Biochemist: Which surface does this nanobody cover on its target, a putative DNA-binding helix-turn-helix protein from Rhodospirillales?

The target sequence is MTRDRDPDNLKAIGARLRAARLALGLTQKDLYEPLGVKAATWNHWESGKRLPDPLVMVKLKEMHGITIDWIYAGDASSLPFSLAKAVLQAAS

The starting nanobody is QVQLVETGGGLVQAGGSLRLSCVASGGSPNFFAVGWFRQAPGKERDFVAGIFLAGGGTYYQDSVKGRFTISRDNAKNTVYLQMNSLKPEDTAVYYCKAVSLGLSPDSFGTSVWGRGTLVTVSS

Co-folded model of the target and the binder:
């Protein structure tokens, strides 16, 4: 039995969104304001309470190169190398 | 607190193989990612390979692609770096680093470094 909205899957999606944003050095506000998303909604996406809106994720990809395959499927090979490296070098 | 311990370093001839292990002990935080880095004498610590535990994706620096493989064994809390076709320029102290996401939405959490393991590749 497969569920797209499994809580563990939603948490993984949210964690990947958050990690990509942090690697760019951005706050949540730096993303949700220009994308026209409410603060609470964005926080629900990153915490895994709700599935991120795919149309917003397309805009995010256009703005910053964060790929949809990374967000929804966890395909790190689709990310720009500089972004993946930044996640691994972050937190000092 | 959590500590990372690297093992598997040593002396090997060019063309040979080594497998490094990075074992977490002293707790089980939800690390988001683990990376291998290396530092050759007189150089800065440089990224080698990484694995994202929340999706299992991997990344490699160009100079090691096709020769090195990062993998994990969740049951043993261990991340591996299989190093094949070793070259003298791979000689370095290899470190693993684990990164977690913080409680605050705008910060990464704890990052932890291992103490390093020396890899020497002779010509």
């Amino acid at each position: 039995m497969t569920r797209d909205r499994d809580p563990d899957n939603l948490k993984a999606i949210g964690a990947r969104l958050r990690a990509a944003r942090l690697a760019l050095g951005l706050t949540q506000k730096d993303l949700y304001e220009p994308l026209g998303v409410k603060a609470a909604t964005w926080n629900h996406w990153e915490s895994g309470k709700r599935l991120p809106d795919p149309l917003v994720m397309v805009k995010l990809k256009e703005m910053h190169g964060i790929t949809i395959d990374w967000i929804y499927a966890g395909d790190a090979s689709s990310l720009p190398f500089s972004l993946a490296k930044a996640v691994l070098q972050a937190a000092s | 607190q959590v500590q990372l311990v690297e093992t598997g370093g040593g002396l090997v001839q060019a063309g040979g193989s080594l497998r490094l292990s990075c074992v977490a002990s002293g707790g089980s935080p939800n690390f988001f990612a683990v990376g291998w880095f290396r530092q050759a004498p007189g150089k800065e610590r440089d990224f080698v390979a990484g694995i994202f535990l929340a999706g299992g994706g991997t990344y490699y620096q160009d100079s090691v692609k096709g020769r090195f493989t990062i993998s994990r064994d969740n049951a043993k809390n261990t991340v591996y770096l299989q190093m094949n076709s070793l070259k003298p320029e791979d000689t370095a102290v290899y470190y693993c680093k684990a990164v977690s996401l913080g409680l605050s939405p705008d910060s990464f959490g704890t990052s932890v470094w291992g103490r390093g393991t020396l890899v020497t590749v002779s010509s």

Structural biologist: It covers an early helix and the C-terminal region, numbering each chain sequentially. The binder's F32, F47, F52 and Y59 lie over a largely hydrophobic patch including target W70, F81, V87 and L88, while CDR3 reaches target R18, R21 and L22. All structures and outcomes here are computed predictions, with no measurements behind them.

Biochemist: What do the binder substitutions G55Y+K97R do?

Structural biologist: They give a predicted gain. In CDR2, G55 only grazes the target, whereas tyrosine lies against target K11, A12 and A15 and makes a backbone hydrogen bond to R16. In CDR3, residue 97 moves its hydrogen bond from the backbone of target A91 to that of Q89. The ring's added surface may matter, but neither substitution is isolated. This variant becomes the reference, the best design so far, on which the next is built.

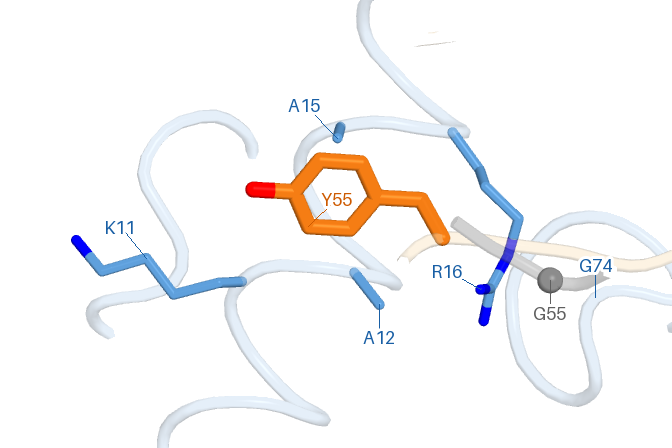
G55Y near target K11, A12, A15 and R16, with the old side chain gray, the new one orange and target residues blue. The close-ups each come from a single predicted structure, whose polar contacts are dashed; the text counts only contacts that most of the models share.

Biochemist: What about G109A in CDR3?

Structural biologist: That is a large predicted loss. The glycine has no steady contact, and alanine merely brushes target S92. Binder F32 loses target A15 and R16, but other contacts form, so the size of the loss is unexplained.

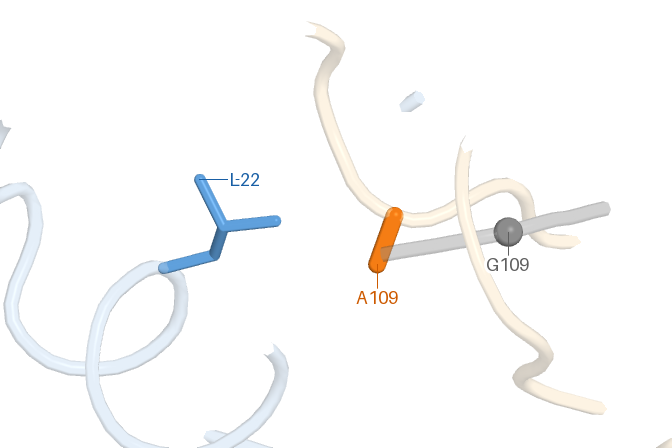
G109A near target L22, with the old binder laid onto the new pose.

Biochemist: And V99L, also in CDR3?

Structural biologist: No real change is predicted. Valine touches target A90, while the longer leucine meets L88. The binder shifts and its F32 leaves the early helix, so gains and losses may cancel. The reference keeps valine.

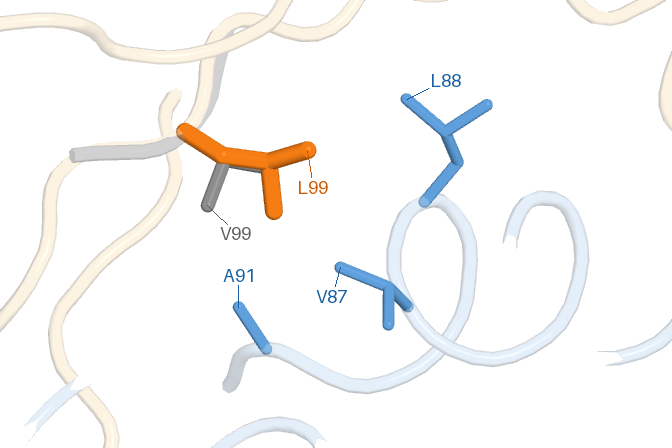
V99L near target V87, L88 and A91, with the old binder laid onto the new pose.

Biochemist: How does G56T+G102K fare?

Structural biologist: It is expected to hurt badly. In the reference, binder G56 skims target R16 and G74, and G102 hydrogen-bonds through its backbone to target R18. The variant has no reliable pose. Either loop might need glycine's small size or flexibility, but I cannot say which.

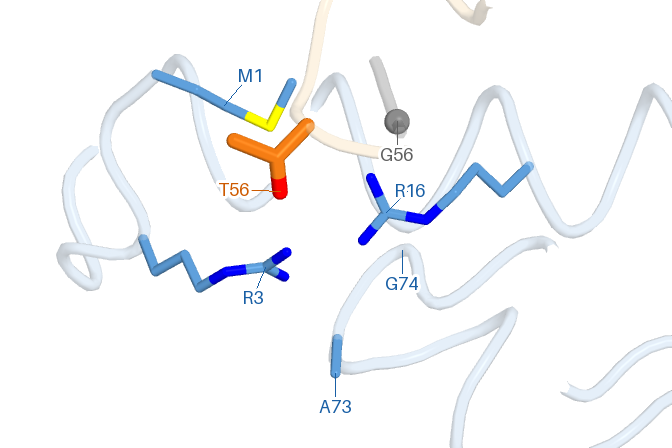
G56T near target R16, A73 and G74, with the variant laid onto the earlier design's pose.

Biochemist: What happens with D106P in CDR3?

Structural biologist: The predicted loss is large. The aspartate forms a salt bridge with target R21, touches T27 and hydrogen-bonds to the backbone of Q28. Proline only grazes target R18, and the binder shifts. Giving up those polar contacts probably accounts for the cost in this reference.

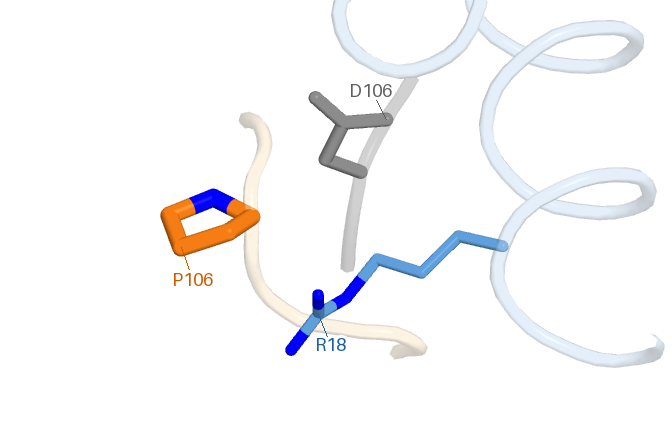
D106P near target R18, with the old binder laid onto the new pose.

Biochemist: And G57A+R97K?

Structural biologist: This pair is expected to help. In CDR2, G57's backbone hydrogen bond with target G74 gives way to alanine nestling against A76 and S77. The restored lysine bonds to the backbone of target L88, Q89 and A91, where arginine reached only Q89. Its positive charge plausibly suits the exposed carbonyls at a helix end, though the credit cannot be divided.

The pose also shifts: binder F32 leaves the early helix, and Y55 now rests on target A73, G74 and D75. This is the new reference.

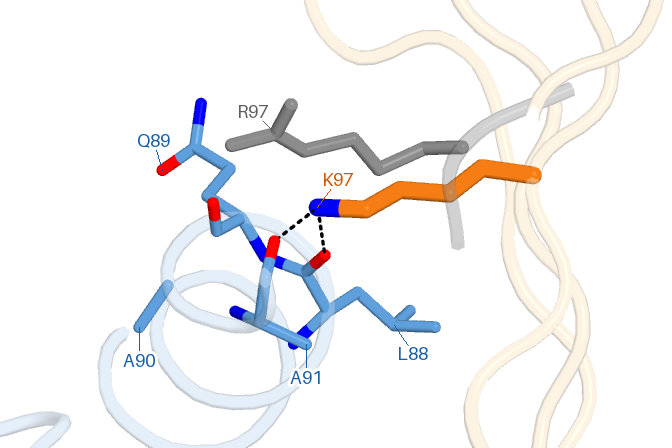
R97K near target L88, Q89, A90 and A91.

Biochemist: What does F52L+S107G do?

Structural biologist: It brings a predicted loss. In CDR2, F52 spans target W70, A76, A84, V87 and L88; leucine reaches only L83 and A84, and the binder moves. In CDR3, glycine keeps serine's backbone bond to target R18. I suspect leucine fills the hydrophobic patch less well, but the glycine could contribute.

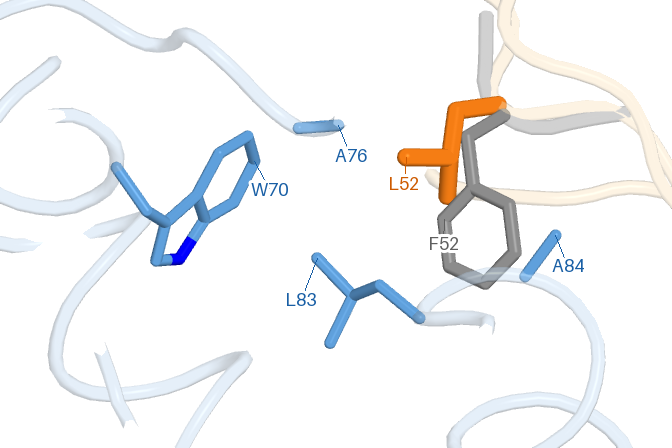
F52L near target W70, A76, L83 and A84.

Biochemist: How about Y55R+P105S?

Structural biologist: That is expected to hurt considerably. Arginine forms a salt bridge with target D75 but gives up tyrosine's contacts with A73 and G74. In CDR3, P105 lightly touches target R18 and R21, and serine only R18. Binder G102 also loses its bond to R18. This variant alone cannot assign the blame.

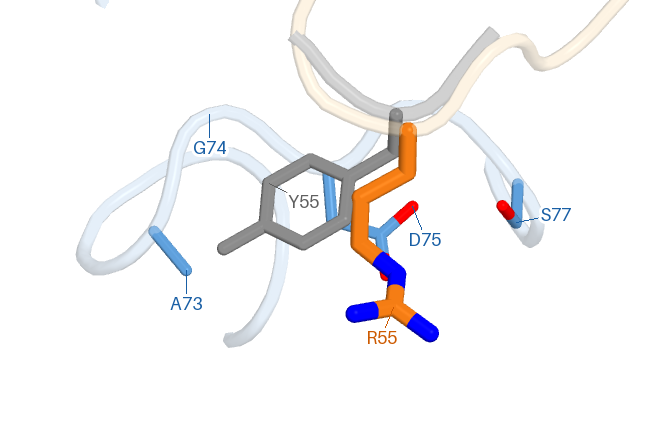
Y55R near target A73, G74, D75 and S77.

Biochemist: And V34F+G109T?

Structural biologist: The prediction is essentially unchanged, so the reference stays. In CDR1, either residue at 34 just brushes target L88. Threonine at 109 rests against target A91, where glycine only grazed S92. Glycine therefore seems dispensable in this setting, despite the earlier alanine result.

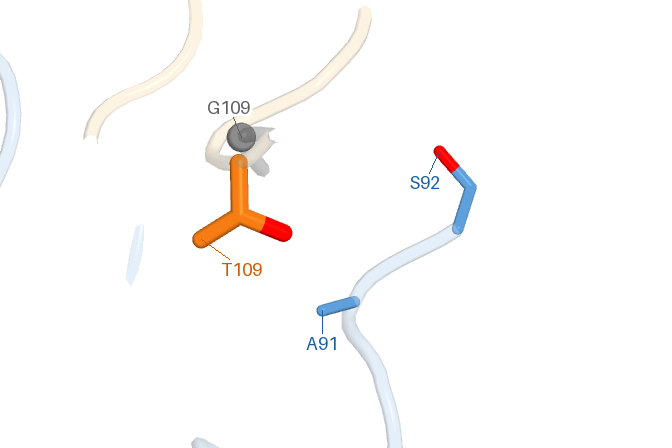
G109T near target A91 and S92.

Biochemist: What does Y55R do by itself?

Structural biologist: Alone, it gives a large predicted loss. Again the salt bridge to target D75 forms and the contacts with A73 and G74 disappear, so P105S is not needed to explain the earlier result. An exposed charge pair seems a poor replacement for a flat ring lying along this loop.

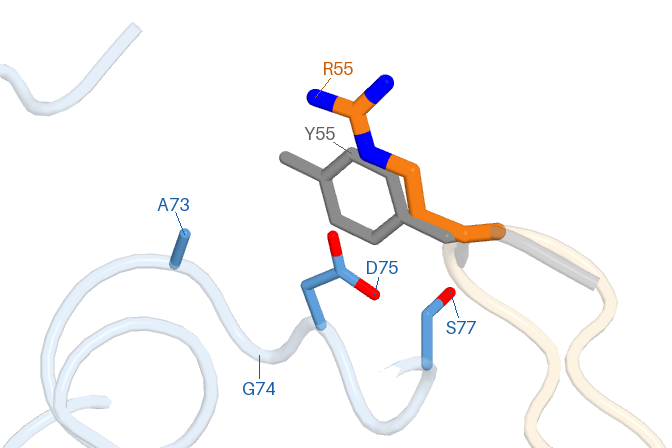
Y55R near target A73, G74, D75 and S77.

Biochemist: And Y55T?

Structural biologist: Threonine is also expected to hurt severely. No dependable pose emerges, so I cannot describe new contacts. It keeps a hydroxyl but lacks the ring, which again suggests that tyrosine's broad face is what suits target A73 to D75.

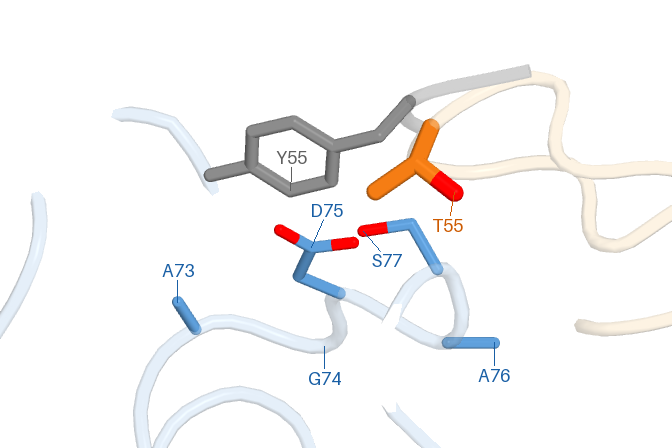
Y55T near target A73, G74, D75, A76 and S77.

Biochemist: What about V99L on the current reference?

Structural biologist: Here there is a predicted gain. Valine touches target A91, and leucine instead meets L88, while binder F37 loses its contact with that residue. Two leucines make a natural hydrophobic pairing. The same contact brought no benefit earlier, perhaps because it then came with a change of pose. The reference now carries L99.

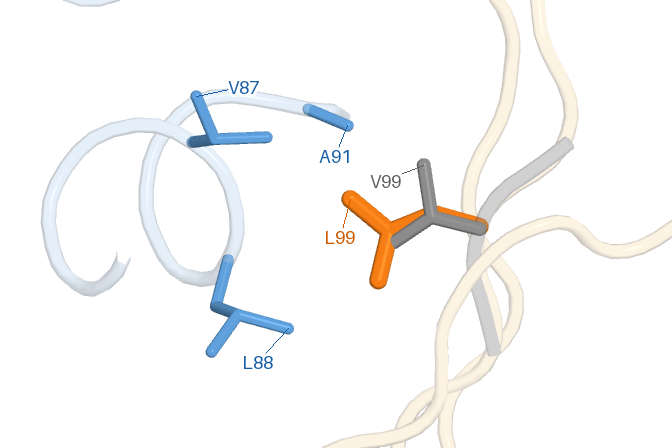
V99L near target V87, L88 and A91.

Biochemist: How does F108M in CDR3 compare?

Structural biologist: It is predicted to make little difference. Both side chains touch target A19 and L22, and methionine exchanges V87 and A91 for A90. Hydrophobic bulk seems sufficient here, with or without a ring. The reference keeps phenylalanine.

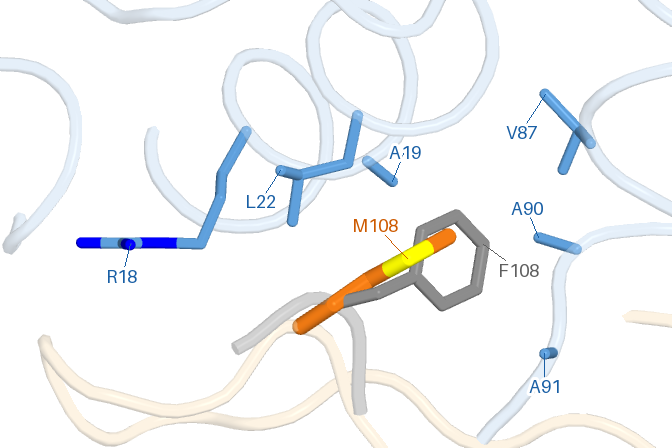
F108M near target A19, L22, V87, A90 and A91.

Biochemist: And D106P in this background?

Structural biologist: Now it is expected to help. In this reference the aspartate has no steady target contact, so there is no salt bridge to sacrifice. Proline brushes target R18 and L22, and binder P105 settles against R18, although S104 loses its backbone bond there. Proline may stiffen the loop in a useful shape. This variant becomes the reference.

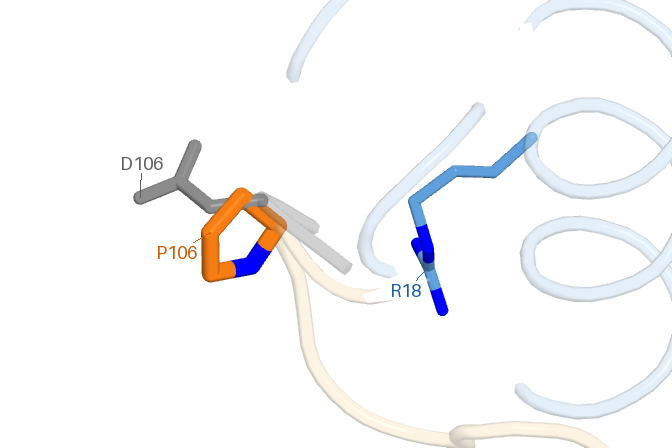
D106P near target R18.

Biochemist: What comes of L103W+S107G?

Structural biologist: The result is a predicted loss. In CDR3, tryptophan keeps leucine's contact with target K11 and adds A12, and residue 107 retains its backbone bond to R18. However, binder G102 loses its bond to R18, and P105 leaves R18 and S47. Either the bulk or the added flexibility could unsettle the loop. S107G appears in two losing pairs, but never alone.

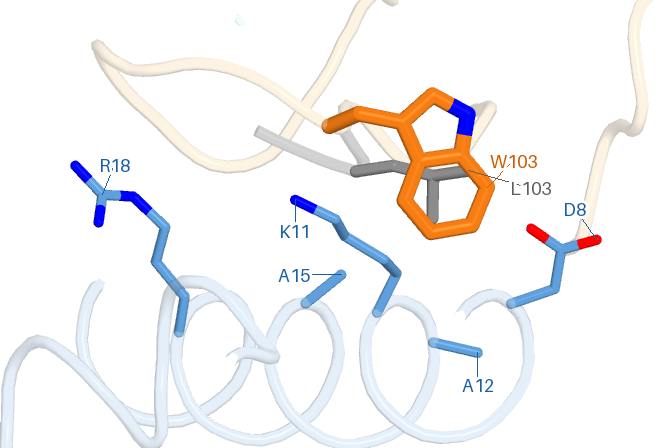
L103W near target K11, A12, A15 and R18.

Biochemist: And L99D?

Structural biologist: It is expected to hurt. Leucine's contact with target L88 dwindles to aspartate skimming V87 and L88, and binder K97 loses its bond to the backbone of Q89. A carboxylate probably fits poorly beside these hydrophobic side chains.

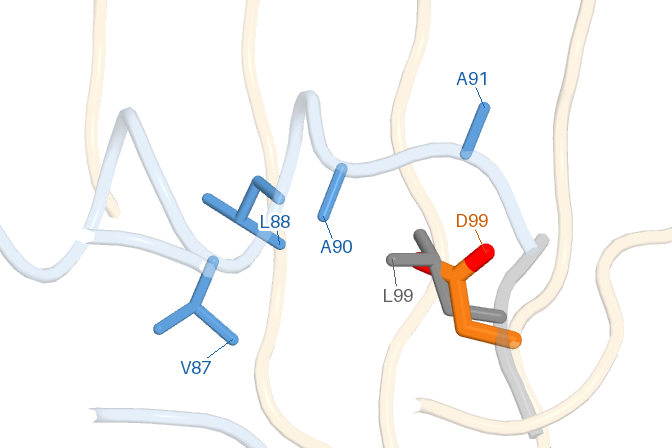
L99D near target V87, L88, A90 and A91.

Biochemist: Which design comes out best overall?

Structural biologist: The one carrying G55Y+G57A+V99L+D106P, with residue 97 back to lysine. It shows a large predicted gain over the start, and its interface is modelled with confidence.

Its sequence is QVQLVETGGGLVQAGGSLRLSCVASGGSPNFFAVGWFRQAPGKERDFVAGIFLAYGATYYQDSVKGRFTISRDNAKNTVYLQMNSLKPEDTAVYYCKALSLGLSPPSFGTSVWGRGTLVTVSS

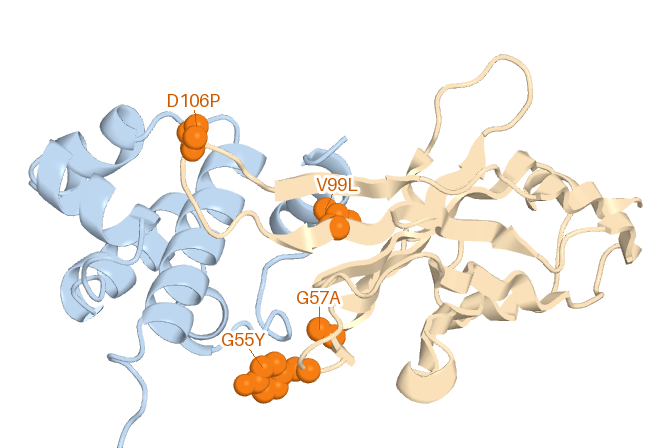
The whole final complex, with the target pale blue, the binder pale orange and side chains that differ from the start as orange spheres.

Biochemist: So what does this target want from a binder?

Structural biologist: The predictions favor hydrophobic coverage of target W70, F81, A84, V87 and L88, supplied by binder F32, F47, F52 and Y59, with leucine at 99. Along the target loop from A73 to S77, they favor tyrosine at 55, and the best design has a small alanine at 57 beside it. Lysine at 97 bonds to the target's backbone at L88 and Q89. On the early helix, binder G102 and S107 hold target R18 through their backbones, while phenylalanine or methionine at 108 covers A19 and L22.

They disfavor arginine or threonine at 55 and aspartate at 99. Alanine at 109 also fares badly in its one background, and G56T+G102K, F52L+S107G and L103W+S107G are disfavored as pairs. At 106 the choice depends on the pose: aspartate is favored while it reaches target R21, and proline once that contact is gone.